The target was an RNA polymerase sigma factor 70 region 4 type 2 domain-containing protein from Sphingobacteriaceae, with the sequence: MTEIKAQELPFQINEETFALVYKIYWKKLYYLCYQKLQDQDLSKDMVHDLFRSIWERRNELQISDSIEKYLVRSIKFKISTYFREKIQQERNLEESMRYCKDTDLVTEKQVAFSFLTKEIASLVEKLPERCQQIYRLSRENGMNNRQIAASLLLSEKTVENQITKALSFIRQHLSAYKNE

The starting design was a 70-residue minibinder: MTQRERDIIQLKQLFKIYYNEAEATYARIKELQASPDGDPDEIDALFDKHLVLLAKASQIQDILEILEGP

Modelled complex:
């Protein structure tokens, strides 16, 4: 299968070019998503949604750059939107957006971040298998309790209890705070 | 002040730094995209930086939920 390198501007999407563009680029787009999201299903969904959007808008779409650049920028934009929405939905931080002025102290903050990230990952590996699975769906995949319950054929109450157990275990076993 | 309380403060400050930088990077990307003279390679590099910053901010938020949770 030859690559689409010609800059036939504007690039037109029809049944033939759509199938060709999908076949050539879906794996690259999938791996870009997966590299940032670490989630196979979410990555597949984002790639699917991008191509669905392109097909639906094909008669209005003006692609003046290479199709590859357009696709890569589009998927990166979807990843950005995902993280921005996740951060806003989980808003548990303060309102101010520009209080930190001290760049020298960033290194000390990064040490705490790196240490806790590694320790939490180690503790997650120690969770019972079902508990670990549910925790990862919640924290790493961003699924709510109803979605997790449906996916695993469990009650929402069971999902809630397992998440609570996971968080309690992690909080109790963080070595930095064991004497608190 | 406990070490947990200190780390929570440090992580909240780091979150603000990463999130503010991610939003500034995004604004710069939009500015360059609107300019006919915008450098595509600079836009691509800024997008990669933007995504790294957002991923880190999201990770810090997850840790804070553990530290501050019931």
């Amino acid at each position: 299968m030859t690559e689409i390198k010609a800059q036939e501007l504007p690039f037109q999407i029809n049944e033939e070019t759509f199938a060709l563009v999908y076949k050539i680029y879906w794996k690259k787009l999938y791996y870009l998503c997966y590299q940032k999201l670490q989630d196979q299903d979410l990555s597949k969904d984002m790639v699917h949604d991008l191509f669905r959007s392109i097909w639906e808008r094909r008669n209005e779409l003006q692609i003046s750059d290479s199709i590859e650049k357009y696709l890569v920028r589009s998927i990166k934009f979807k990843i950005s939107t995902y993280f921005r929405e996740k951060i806003q939905q989980e808003r548990n931080l303060e309102e101010s957006m520009r209080y930190c002025k001290d760049t020298d102290l960033v290194t000390e903050k990064q040490v705490a971040f790196s240490f806790l990230t590694k320790e939490i990952a180690s503790l997650v590996e120690k969770l019972p298998e079902r508990c670990q699975q549910i925790y990862r769906l919640s924290r790493e995949n961003g699924m709510n309790n109803r979605q997790i319950a449906a996916s695993l054929l469990l009650s929402e109450k069971t999902v809630e209890n397992q998440i609570t157990k996971a968080l309690s275990f992690i909080r109790q076993h963080l070595s930095a705070y064991k004497n608190e | 002040m406990t070490q947990r309380e200190r780390d929570i403060i440090q992580l909240k400050q780091l979150f603000k730094i990463y999130y503010n930088e991610a939003e500034a990077t995004y604004a710069r990307i939009k500015e360059l995209q609107a300019s006919p003279d915008g450098d595509p390679d600079e836009i691509d590099a800024l997008f990669d930086k933007h995504l790294v910053l957002l991923a880190k901010a999201s990770q810090i938020q997850d840790i804070l939920e553990i530290l501050e949770g019931p």

The binder laid two helices across a largely helical site. One part of the site, target residues R73 to Q88, mixed basic side chains with the hydrophobic F77, F83 and I87; another ran from target K109 to I120, with F113 contacted by both binder helices. The binder's N-terminus reached target Y177 and E180. All structures and effects on binding described here came from computation, and none was measured experimentally.

The L64M variant was predicted to engage the target less strongly than the starting design did. Neither leucine nor methionine at this position in the second helix kept a persistent contact with the target, so the contacts did not explain the loss. The starting design remained the running best.

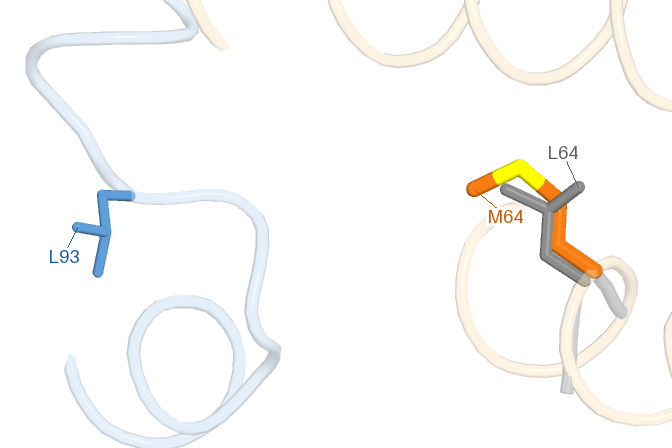
Binder replacement L64M near target L93, with the old side chain in gray, the new one in orange and the target in blue. Dashes in these pictures mark polar contacts in a single prediction; only those that persist from model to model count as bonds in the text.

Bearing S58M/P70Y, the binder had about the same predicted binding strength, and the pair was not kept. In the second helix, methionine retained the serine's contacts with target F83 and I87 but exchanged a hydrogen bond to K86 for packing against it. The C-terminal tyrosine, like the proline, only grazed the target.

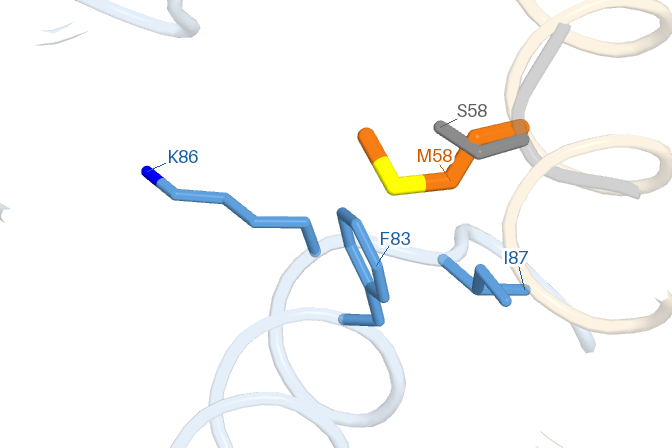
Binder replacement S58M with target F83, K86 and I87.

Incorporating A57L boosted predicted affinity, and this mutant became the running best. Alanine in the second helix had scarcely reached target I87, whereas leucine rested against it. The added hydrophobic contact plausibly outweighed the loss of polar bonds from binder S58 and D62 to target K86.

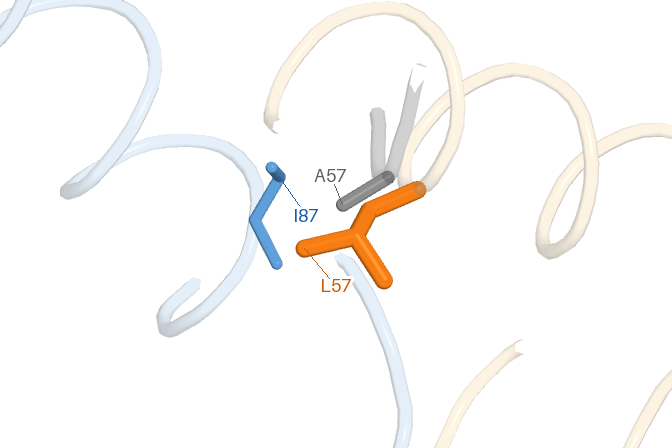
Binder replacement A57L with target I87.

The K16V variant was modelled to engage the target about as strongly as the running best did, and was set aside. Lysine and valine in the first helix both lay against target M97 and C100, suggesting that this contact did not need the charge.

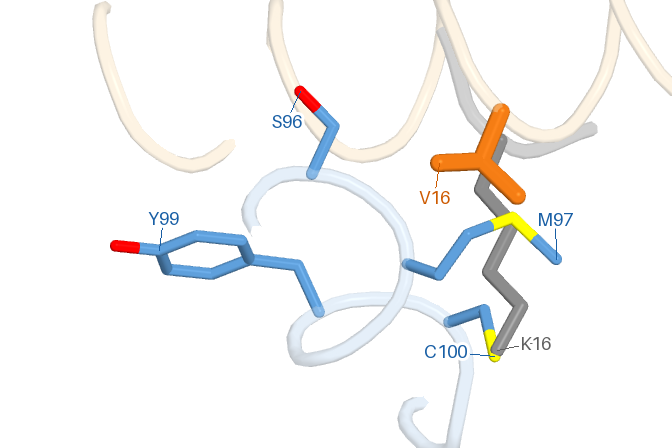
Binder replacement K16V with target S96, M97, Y99 and C100.

With Q33K/D62N, the binder was predicted to bind more strongly, and both replacements were carried forward. K33 settled against target F77, which the glutamine had only brushed. In the second helix, N62 traded the aspartate's salt bridge with target R139 for hydrogen bonds to both Y135 and R139, as suits an amide able to donate and accept. Either replacement could have produced the gain.

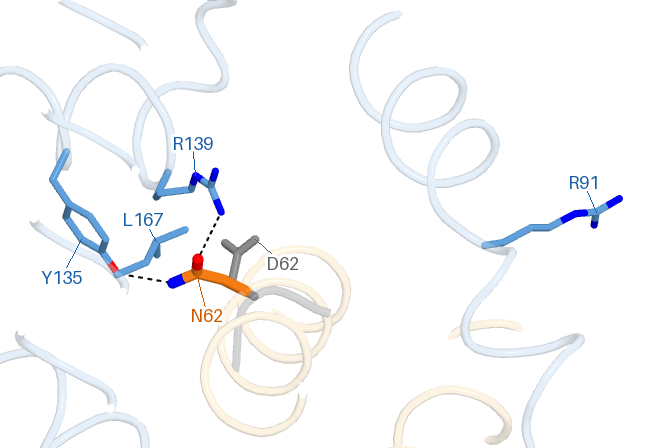
Binder replacement D62N with target R91, Y135, R139 and L167.

Introducing F15N did not appreciably alter computed affinity, and the phenylalanine stayed. Its ring had projected from the first helix onto target E94, while asparagine only skimmed L93. New contacts elsewhere, including one between binder K12 and target L93, may have compensated.

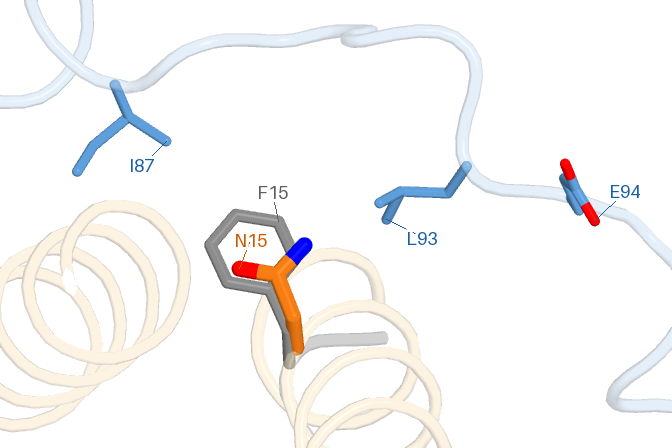
Binder replacement F15N with target I87, L93 and E94.

The K12R/L64Q mutant roughly matched the running best in predicted binding and was not retained. Arginine in the first helix gave up the lysine's packing against target M97 for glancing contacts, while binder position 64 shifted from target L93 to R91. Neither new side chain formed a hydrogen bond or salt bridge with the target.

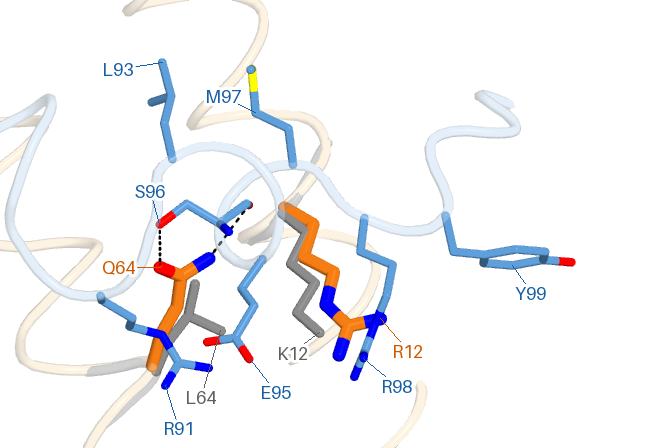
Binder replacements K12R/L64Q with target residues including R91, L93, E95 and M97.

Carrying Y26L/E65R, the binder was expected to bind less strongly, and the pair was dropped. Y26 in the first helix had lain against target F77 and R84 and hydrogen-bonded to T81; the shorter leucine hardly reached R84. In the second helix, R65 gained a salt bridge to target E90 but put a positive charge beside R139, the glutamate's former partner. Lost aromatic packing and charge repulsion were both plausible causes.

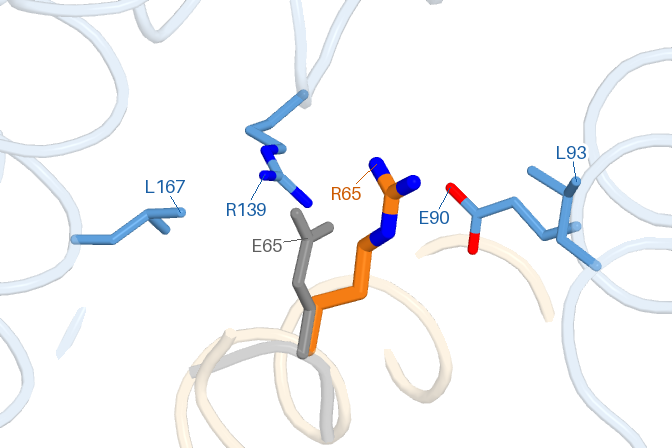
Binder replacement E65R with target E90, L93, R139 and L167.

Incorporating Q13G/F47W reduced predicted affinity, leaving the running best unchanged. Glycine, which also tends to destabilize helices, removed the first helix's glutamine contacts with target D102 and K109, including a hydrogen bond to the latter. In the second helix, the bulkier tryptophan kept contact with target S80 but moved from K76 to F77, from which binder I29 and K30 disengaged. The two effects could not be separated.

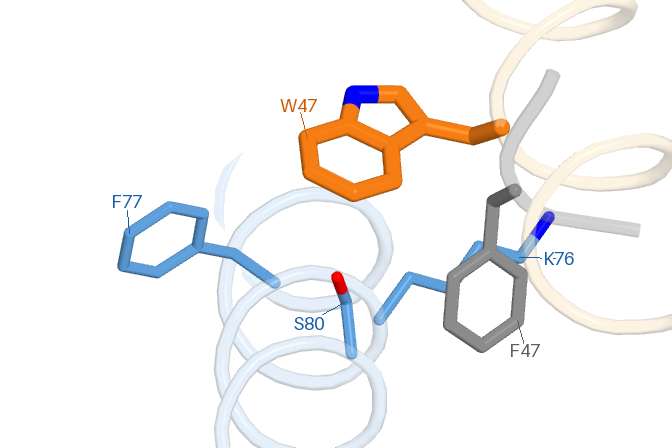
Binder replacement F47W with target K76, F77 and S80.

The F47I variant was predicted to engage the target more strongly than the running best did, and took its place. Phenylalanine had contacted target K76 and S80, whereas isoleucine nestled among R73, K76 and F77. A compact hydrophobic group probably fitted better between the aromatic ring and the aliphatic stems of the two basic residues. Farther away, binder F15 and Y19 gained contact with target M97, while binder L57 lost its hold on target I87.

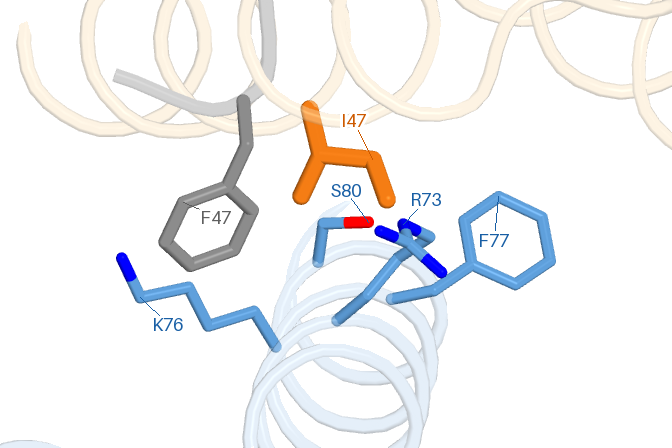
Binder replacement F47I with target R73, K76, F77 and S80.

Bearing I47D, the binder was modelled to bind far less strongly, so isoleucine was kept. The packing against target R73, K76 and F77 dwindled to marginal contact with R73 and F77, and aspartate formed no salt bridge despite its basic neighbours. This position evidently needed nonpolar surface more than a complementary charge.

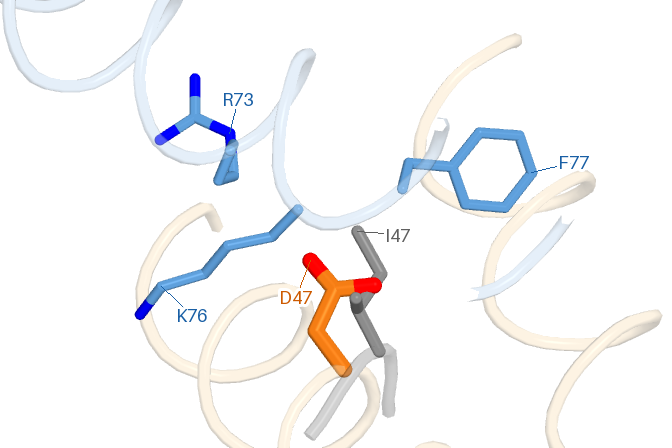
Binder replacement I47D with target R73, K76 and F77.

Introducing Y18L left computed affinity about the same, and it was not adopted. The tyrosine in the first helix had hydrogen-bonded to target Q110 and leaned on F113, while leucine made no lasting contact. Those interactions appeared dispensable, perhaps because several other binder residues also covered target F113.

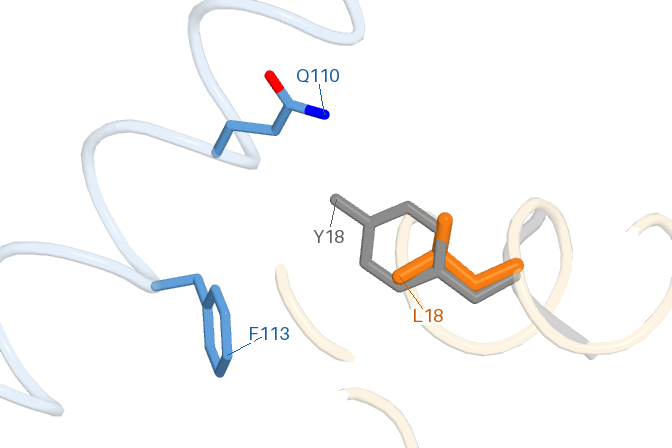
Binder replacement Y18L with target Q110 and F113.

The E65A variant was predicted to engage the target about as strongly as the running best did, and the glutamate stayed. Alanine lost the salt bridge to target R139, which therefore seemed to contribute little overall. By inference, the earlier Y26L/E65R penalty owed more to losing the tyrosine or adding the arginine than to breaking this bridge.

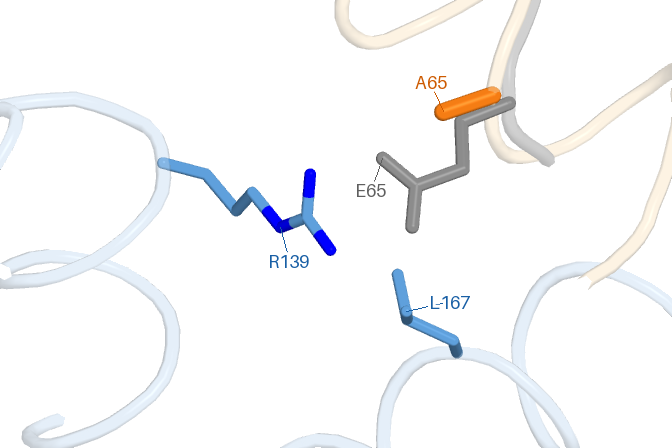
Binder replacement E65A with target R139 and L167.

With D7L, the binder's predicted binding strength was essentially unchanged, and the mutant was set aside. Near the start of the first helix, leucine preserved the aspartate's contact with target L116 but lost its packing and hydrogen bond with Y177. New polar bonds from binder R6 and Q10 to target D104 may have offset this.

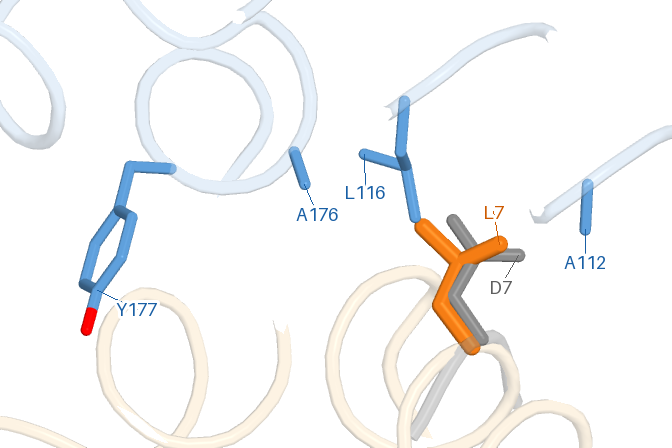
Binder replacement D7L with target A112, L116, A176 and Y177.

Incorporating G69W made no clear difference to expected affinity, and it was not carried forward. Glycine in the C-terminal loop had only grazed target R171; tryptophan spread over T164, L167 and R171 and hydrogen-bonded to S168. Why this brought no benefit was unclear, although binder R4 and K12 lost salt bridges at the same time.

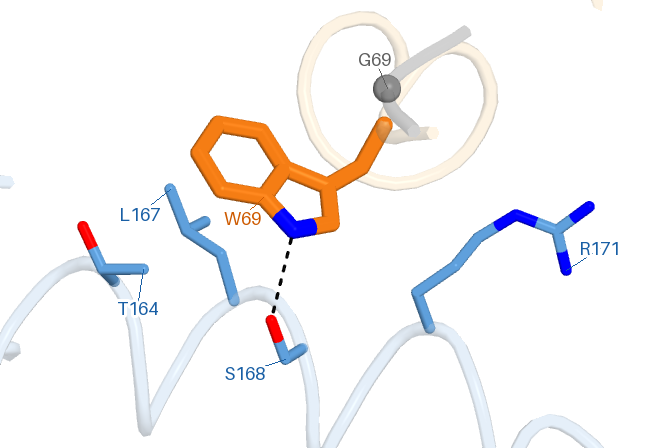
Binder replacement G69W with target T164, L167, S168 and R171.

The L64K variant was computed to engage the target about as strongly as the running best did, and leucine was retained. Leucine had brushed target S96, and lysine was similarly peripheral beside N92 and S96. Tolerance of a charge suited an exposed position but left the methionine result unexplained.

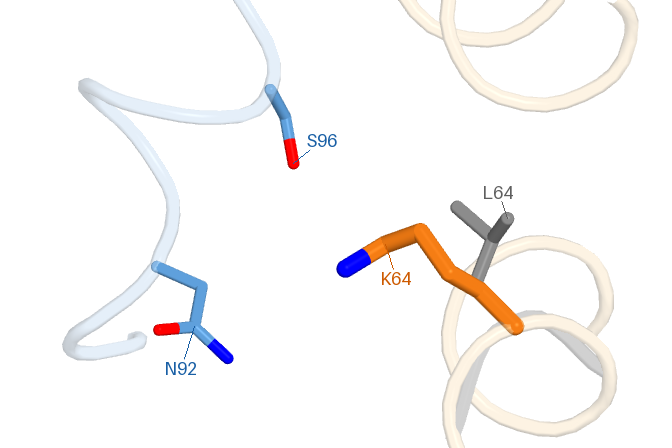
Binder replacement L64K with target N92 and S96.

The best design overall was Q33K/F47I/A57L/D62N, which was predicted to bind far more strongly than the starting design and had a confidently modelled interface. Its sequence was: MTQRERDIIQLKQLFKIYYNEAEATYARIKELKASPDGDPDEIDALIDKHLVLLAKLSQIQNILEILEGP

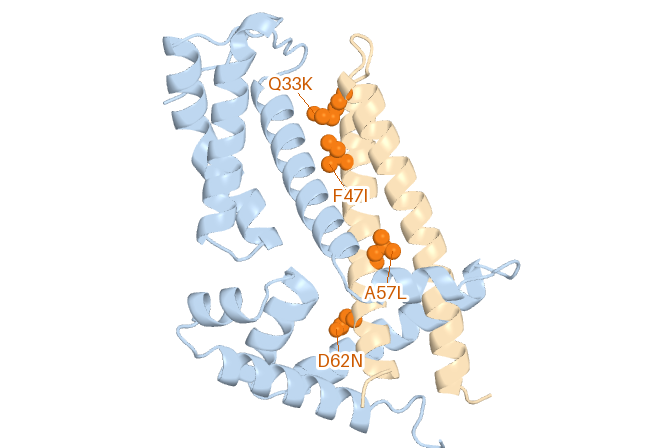
The final complex, with the target in pale blue, the binder in pale orange and the side chains of Q33K/F47I/A57L/D62N as orange spheres.

Taken together, the predictions favored a binder with hydrophobic contacts on both parts of the site. In the final model, binder I47, L51 and L54 followed the target helix from R73 to R84, and binder Y26, I29 and K33 gathered around target F77. Binder L11, L14, I60 and I63 covered target F113, while binder I66 reached target I120, L167 and I170. Most of these positions were never varied, so their importance rested on the structure alone. The clearest preference was at binder position 47, for a medium-sized aliphatic side chain over phenylalanine and especially over aspartate. Leucine was favored over alanine at 57, as was the combination of lysine at 33 with a hydrogen-bonding amide at 62, facing target Y135 and R139.

The predictions argued against I47D above all, and also against L64M and the pairs Y26L/E65R and Q13G/F47W. Binder positions 7, 15, 16, 18, 65 and 69 each tolerated a single replacement without clear gain or loss, suggesting that this target rewarded a close nonpolar fit beside its F77 more than extra contacts at the edge of the interface.